Side-chain substitutions in a nanobody against an HTH cro/C1-type domain-containing protein

A tyrosine in one of the target's helices lies amid the site studied here, with acidic and small nonpolar residues nearby. The target is an HTH cro/C1-type domain-containing protein, and the binder is a nanobody. All structures and binding effects described here come from prediction, not laboratory testing.

Target sequence: MGTKSARKIFSENLQRLMRNKNVDQKELAEAIGVTQPTISNWIKEVKYPRIKRIQTLADYFNVPKSELTEENFVVSKNQIAAHITPDVTEDEMREIINFIEYIKSKRNSDK

Starting nanobody: QVQLQESGGGLVQPGGSLRLSCAASGTTIEYNNMGWYRQAPGKERELVASILRGNNLIYAESVEGRFTISRDNVKNTLYLQMNSLKPEDTAMYYCRDYDSHSWGQGTQVTVSS

This is the structural model for those sequences.
Amino acid sequence: MGTKSARKIFSENLQRLMRNKNVDQKELAEAIGVTQPTISNWIKEVKYPRIKRIQTLADYFNVPKSELTEENFVVSKNQIAAHITPDVTEDEMREIINFIEYIKSKRNSDK
Amino acid sequence: QVQLQESGGGLVQPGGSLRLSCAASGTTIEYNNMGWYRQAPGKERELVASILRGNNLIYAESVEGRFTISRDNVKNTLYLQMNSLKPEDTAMYYCRDYDSHSWGQGTQVTVSS
């Protein structure tokens, strides 16, 4: 079993947050006062940002630092699985699955 | 609809001061990432200053110590106080709302000897 590296986790979270906010590398770099190659190095897992930069990114995206540095419940299946404990009944599981499908279908109707 | 309206530009002597204003509508700037950019003729647009959520302030190296970005949440207005102005500061200055991807129309600052 492979655990993702800290650089990979950060890169994936950063790219997700950039997509959600519709910001490219150049604009992000300008906004937070770094160079575009700096952003690229984080995305390509060549470097890992220092804590001051992580805090600046968290402020920019309006998220806790952990959404950048840790596997995210919204992004990670492991977080979902952790909430589905052995005492969850079959009927409760069906309702959970139905709600997931409802959320997924809502994306198209909100267009 | 987010709209940004800059004002406060003008002609000023080297060493002088100006305060730029950016009145925002269609958004509440208190919790937004905001910035000032500038562009001189024939040059690329460059960051002047950003104010991020949590009041994290970022300045371009060329203006640090001379310019101050701030906001008035009651007036929903972003400011750029520019002191010790130099001819190199001559440019069109633009207000940016990073969260709505909006730009203002710009206000001209001209610093001439």

Numbering runs sequentially along each chain, without an antibody scheme. The tyrosine is target Y60, initially contacted by binder N33 in CDR1, L52 and R53 in CDR2, and Y98 in CDR3. Every substitution is in the binder, and each trial builds on, and is compared with, the best design so far.

In the first trial, S50L with L52K is predicted to weaken binding greatly. In the starting CDR2, S50 hydrogen-bonds to the backbone of target A31, and L52 packs against Y60. The variant cannot be placed reliably on the target. Losing the hydroxyl or putting a charge against the aromatic ring could each be responsible.

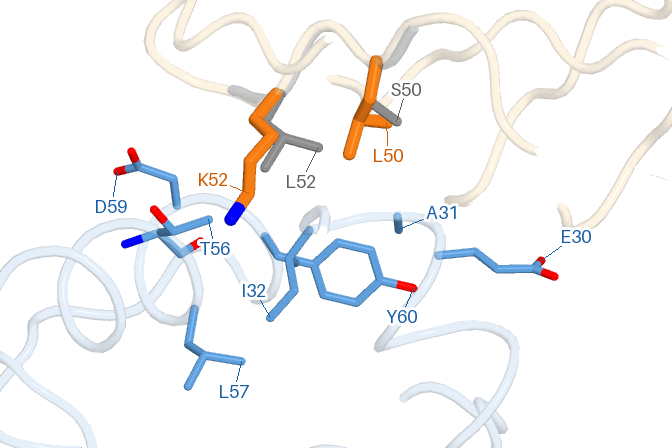
S50L and L52K overlaid on the earlier pose near target A31 and Y60, with old side chains gray, new ones orange and target residues blue. These views use one predicted model apiece and draw its polar contacts as dashes; a bond that most other predictions lack is treated as absent in the text.

N33A with R96K produces much tighter predicted binding. N33 packs on target Y60 and hydrogen-bonds to its backbone, whereas alanine only grazes it. In CDR3, lysine keeps the arginine's salt bridge to target E27. Binder L47 gains packing on target E30, and L52 and R53 on target D59, although R53 loses its bond to the D59 backbone. Smaller side chains may let the surfaces settle closer, but neither substitution is isolated. Both are carried forward.

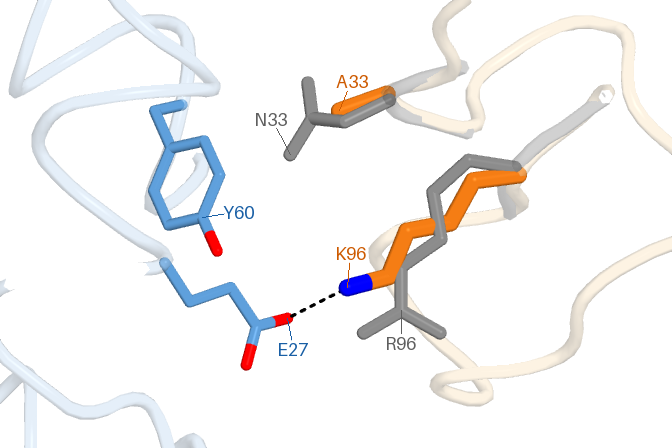
N33A and R96K beside target Y60 and E27, with the old binder overlaid on the new pose.

For D99N in CDR3, the model expects binding to rise. The aspartate's salt bridge to target K21 gives way to marginal contact. Meanwhile, binder R53 moves away from the like charge of K21, gives up its bond to the Y60 backbone, and gains a salt bridge to target D59 and hydrogen bonds to N62 and the A58 backbone. This rearrangement plausibly outweighs the lost ion pair. D99N is retained.

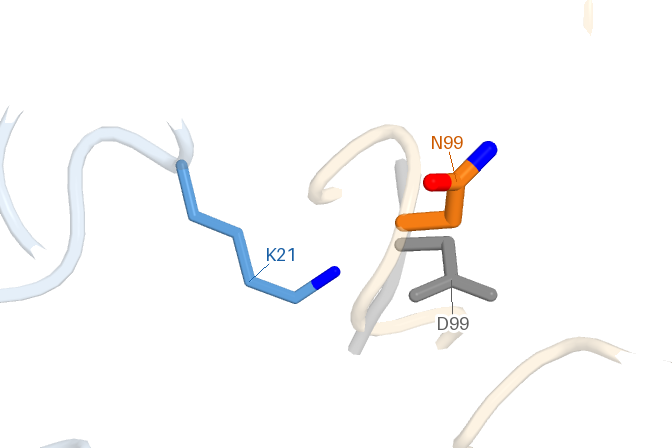
D99N beside target K21.

The predicted effect of N56R in CDR2 is unfavorable. Asparagine hydrogen-bonds to and packs on target D59, while arginine forms a salt bridge with it and packs across Q55, T56 and D59. The added contacts do not explain the decline, although D59 already has a charged partner in binder R53. N56 stays.

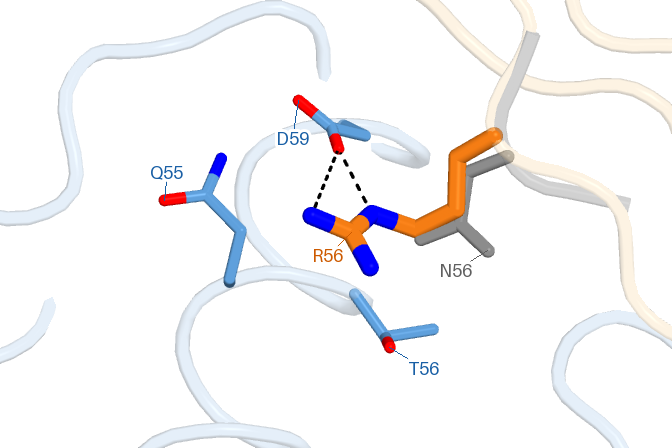
N56R beside target Q55, T56 and D59.

According to the model, H101T in CDR3 likely diminishes binding. Histidine hydrogen-bonds to target E27 and the backbones of K21 and N22, and packs on V23. Threonine, probably too short to reach, makes no lasting contact. Binder N99 gains a hydrogen bond to K21, but K96 loses its salt bridge to E27. The substitution is dropped.

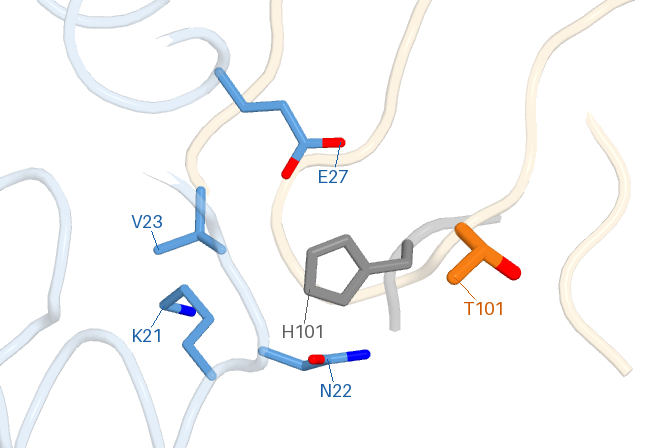
H101T near target K21, N22, V23 and E27.

In the Y31S and H101Q variant, the predicted interaction is strengthened. CDR1 position 31 only brushes target N62 with either side chain. Glutamine keeps histidine's bond to the K21 backbone and exchanges its other contacts for a hydrogen bond to target Y60. As with threonine, N99 gains its bond to K21 and the K96 salt bridge disappears. The contrast suggests that glutamine's longer polar reach helps, though Y31S may contribute. Both are carried forward.

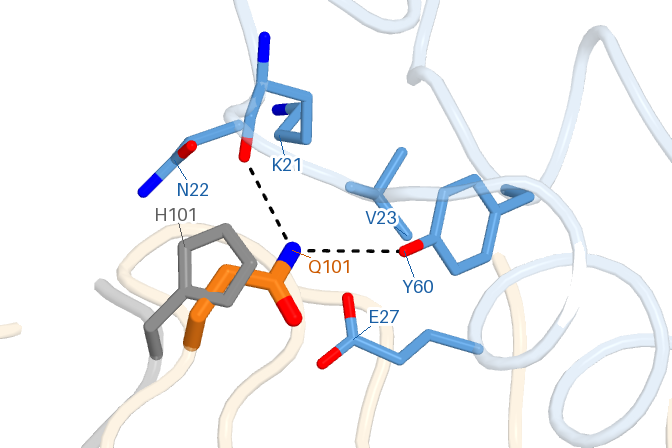
H101Q with target K21, N22, V23, E27 and Y60.

L52I with N56Y is predicted to weaken binding sharply. Both original residues pack on target D59, with L52 also against Y60 and N56 supplying a hydrogen bond. No dependable binding geometry emerges for the variant. A branch near the backbone and a bulky ring might crowd this patch, but their effects cannot be separated.

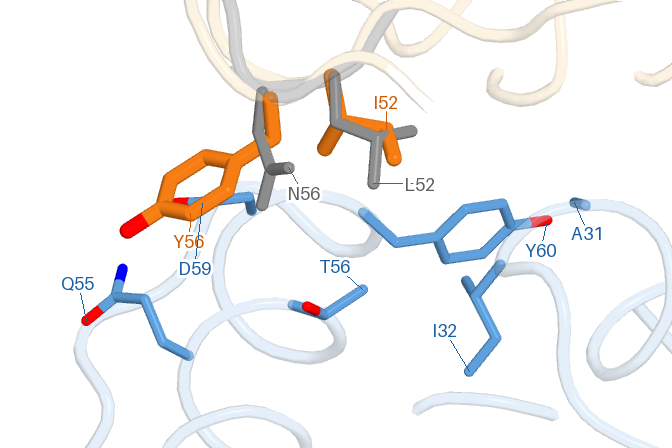
L52I and N56Y overlaid on the earlier pose near target T56, D59 and Y60.

Compared with the best design so far, S50T with R53H gives looser predicted binding. Threonine preserves the hydrogen bond to the target A31 backbone and adds packing there. Histidine still packs on target D59 and N62 and bonds to N62, but lacks arginine's salt bridge and its bonds to the A58, D59 and V63 backbones. The shorter, largely neutral histidine is the likelier cause, although it is not tested alone.

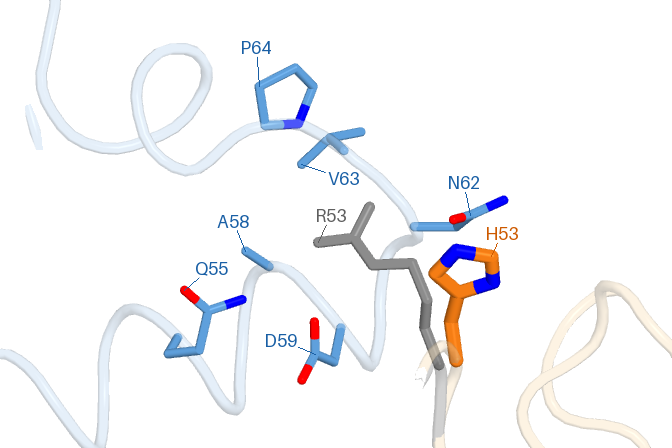
R53H near target A58, D59, N62 and V63.

For S50R, the model expects binding to fall steeply. Serine's hydroxyl reaches the target A31 backbone, whereas the arginine variant has no convincing placement. A long, charged side chain probably cannot fit where the surfaces approach so closely.

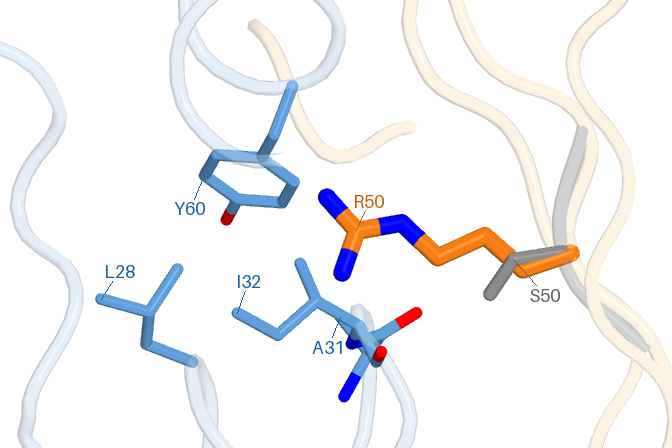
S50R overlaid on the earlier pose near target A31, I32 and Y60.

The computed effect of R53V with K96Y is strongly unfavorable, and the complex is no longer modelled with confidence. Valine cannot reproduce arginine's side-chain bonds around target D59 and N62. K96 by now only grazes target E27, so it has little contact to lose, but tyrosine's bulk could also interfere.

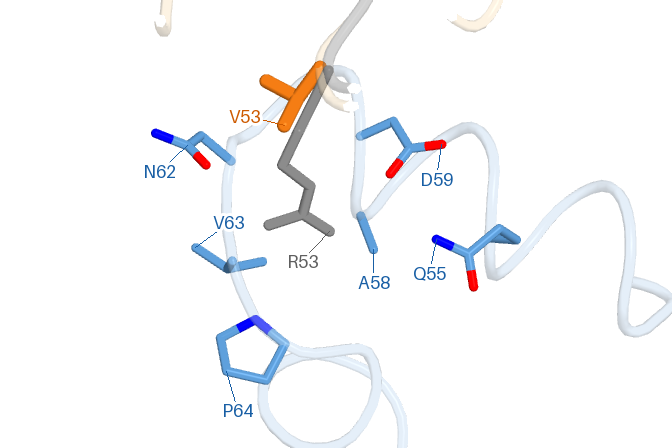
R53V overlaid on the earlier pose near target A58, D59, N62 and V63.

The model indicates that S31Y with L52I likely reduces binding. The restored tyrosine again scarcely meets target N62. Isoleucine keeps leucine's packing on target D59 but trades Y60 for I32. Binder R53 loses its N62 packing and its bonds to the A58 and D59 backbones, while N56 gains a bond to target T56 and N99 a backbone bond to K21. Isoleucine is thus compatible with a modelled complex but may shift CDR2, and the reversal at position 31 may share the cost.

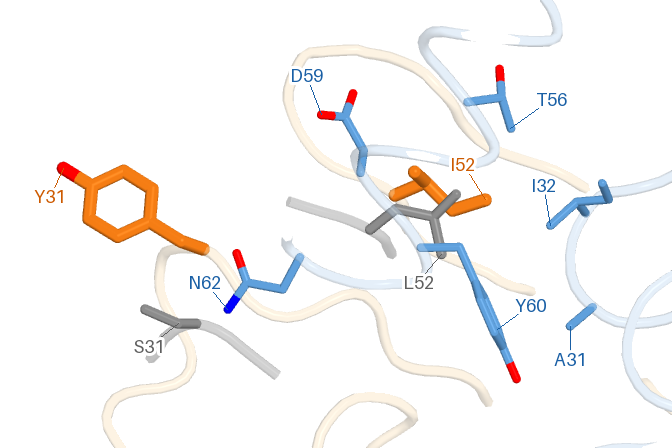
S31Y and L52I near target I32, D59, Y60 and N62.

In the A33L and N99G variant, the predicted interaction is greatly weakened, with no trustworthy pose. In the best design so far, A33 packs against target Y60 and N99 hydrogen-bonds to target K21. Leucine may be too large beside the ring, while glycine removes the amide and could loosen CDR3.

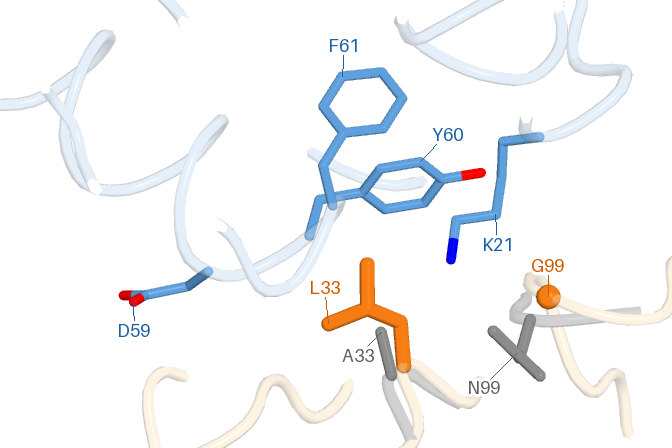
A33L and N99G overlaid on the earlier pose near target Y60 and K21.

L52I with Y98T is predicted to weaken binding severely, and the binder's position becomes uncertain. L52 and Y98 both pack on target Y60, and Y98 also covers A31. Because L52I allows a pose when paired with S31Y, losing the aromatic ring probably contributes, perhaps compounded by isoleucine's poorer fit.

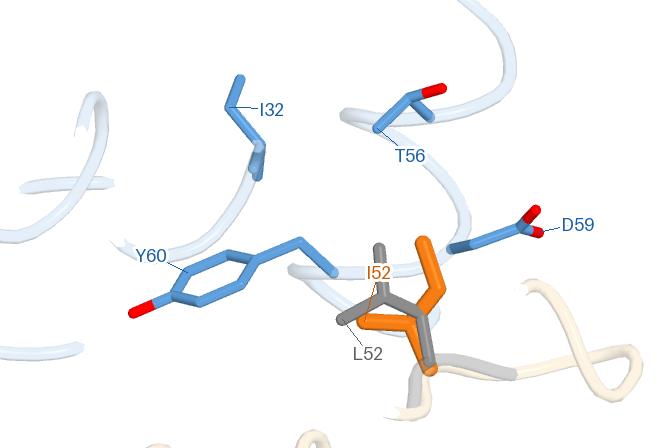
L52I overlaid on the earlier pose near target I32, T56, D59 and Y60.

I58Q in CDR2 produces much looser predicted binding. Glutamine still packs on target I32, but sets a polar amide where two hydrocarbon side chains met. Binder N56 switches its hydrogen bond from target D59 to T56, and the N99 bond to K21 and Q101 bond to Y60 disappear. This lone substitution suggests that the nonpolar contact helps seat the wider interface.

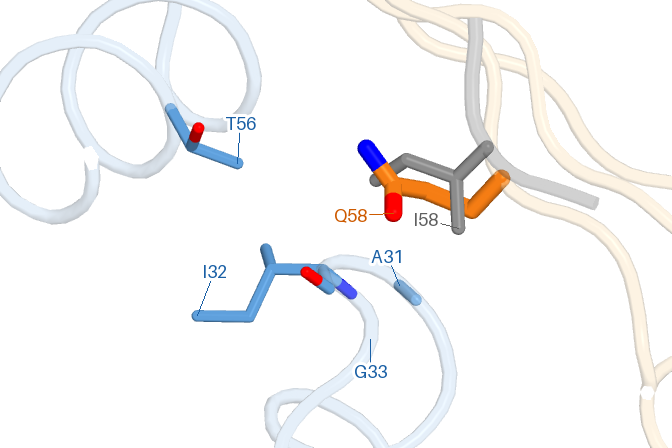
I58Q beside target A31, I32, G33 and T56.

For S50Y, the model expects a large drop in binding and finds no reliable arrangement. Tyrosine has a hydroxyl, but its ring probably carries it too far to replace serine's bond to the target A31 backbone. Among the replacements here, only threonine, also small and hydroxyl-bearing, appears in a confidently modelled complex.

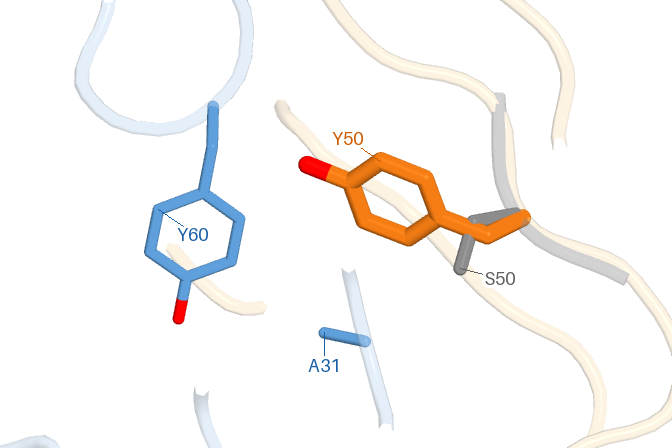
S50Y overlaid on the earlier pose near target A31 and Y60.

The predicted effect of R53W with Y98T is highly unfavorable, leaving the pose unresolved. Tryptophan lacks the charge that pairs with target D59, and threonine lacks the broad face that covers A31 and Y60. Either loss could account for the result.

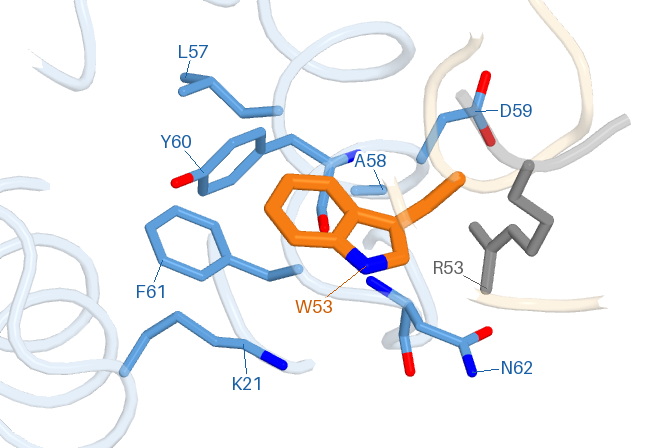
R53W overlaid on the earlier pose near target A58, D59, Y60 and N62.

The best design overall comes from the sixth trial and carries Y31S, N33A, R96K, D99N and H101Q. It has a confidently modelled interface and is predicted to bind much more strongly than the starting nanobody.

Final nanobody: QVQLQESGGGLVQPGGSLRLSCAASGTTIESNAMGWYRQAPGKERELVASILRGNNLIYAESVEGRFTISRDNVKNTLYLQMNSLKPEDTAMYYCKDYNSQSWGQGTQVTVSS

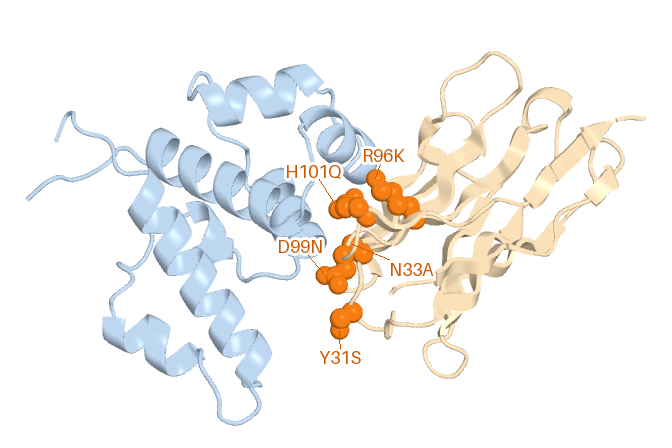
The final complex, with the target pale blue, the binder pale orange and side chains that differ from the start shown as orange spheres.

The predictions favor a binder that surrounds target Y60 with a small A33, a leucine at 52 and an aromatic Y98, with a long, neutral Q101 bonding to it. Target A31 suits a small hydroxyl at binder position 50, and I32 a hydrophobic partner at 58. Around target D59 and N62, the favored arrangement is arginine at 53, supplying charge and hydrogen bonds, beside a compact N56. Target K21 is better served by neutral N99 than by aspartate. In the framework, binder Y37 and L47 pack on target E30, and E44 pairs with K26.

The clearest things to avoid are bulk at 50 and a polar amide at 58, followed by arginine at 56 and threonine at 101. Replacing L52, R53 or Y98, or enlarging A33, also appears costly, though that evidence comes only from paired substitutions. Throughout, the predictions appear to favor close fit over simply adding salt bridges.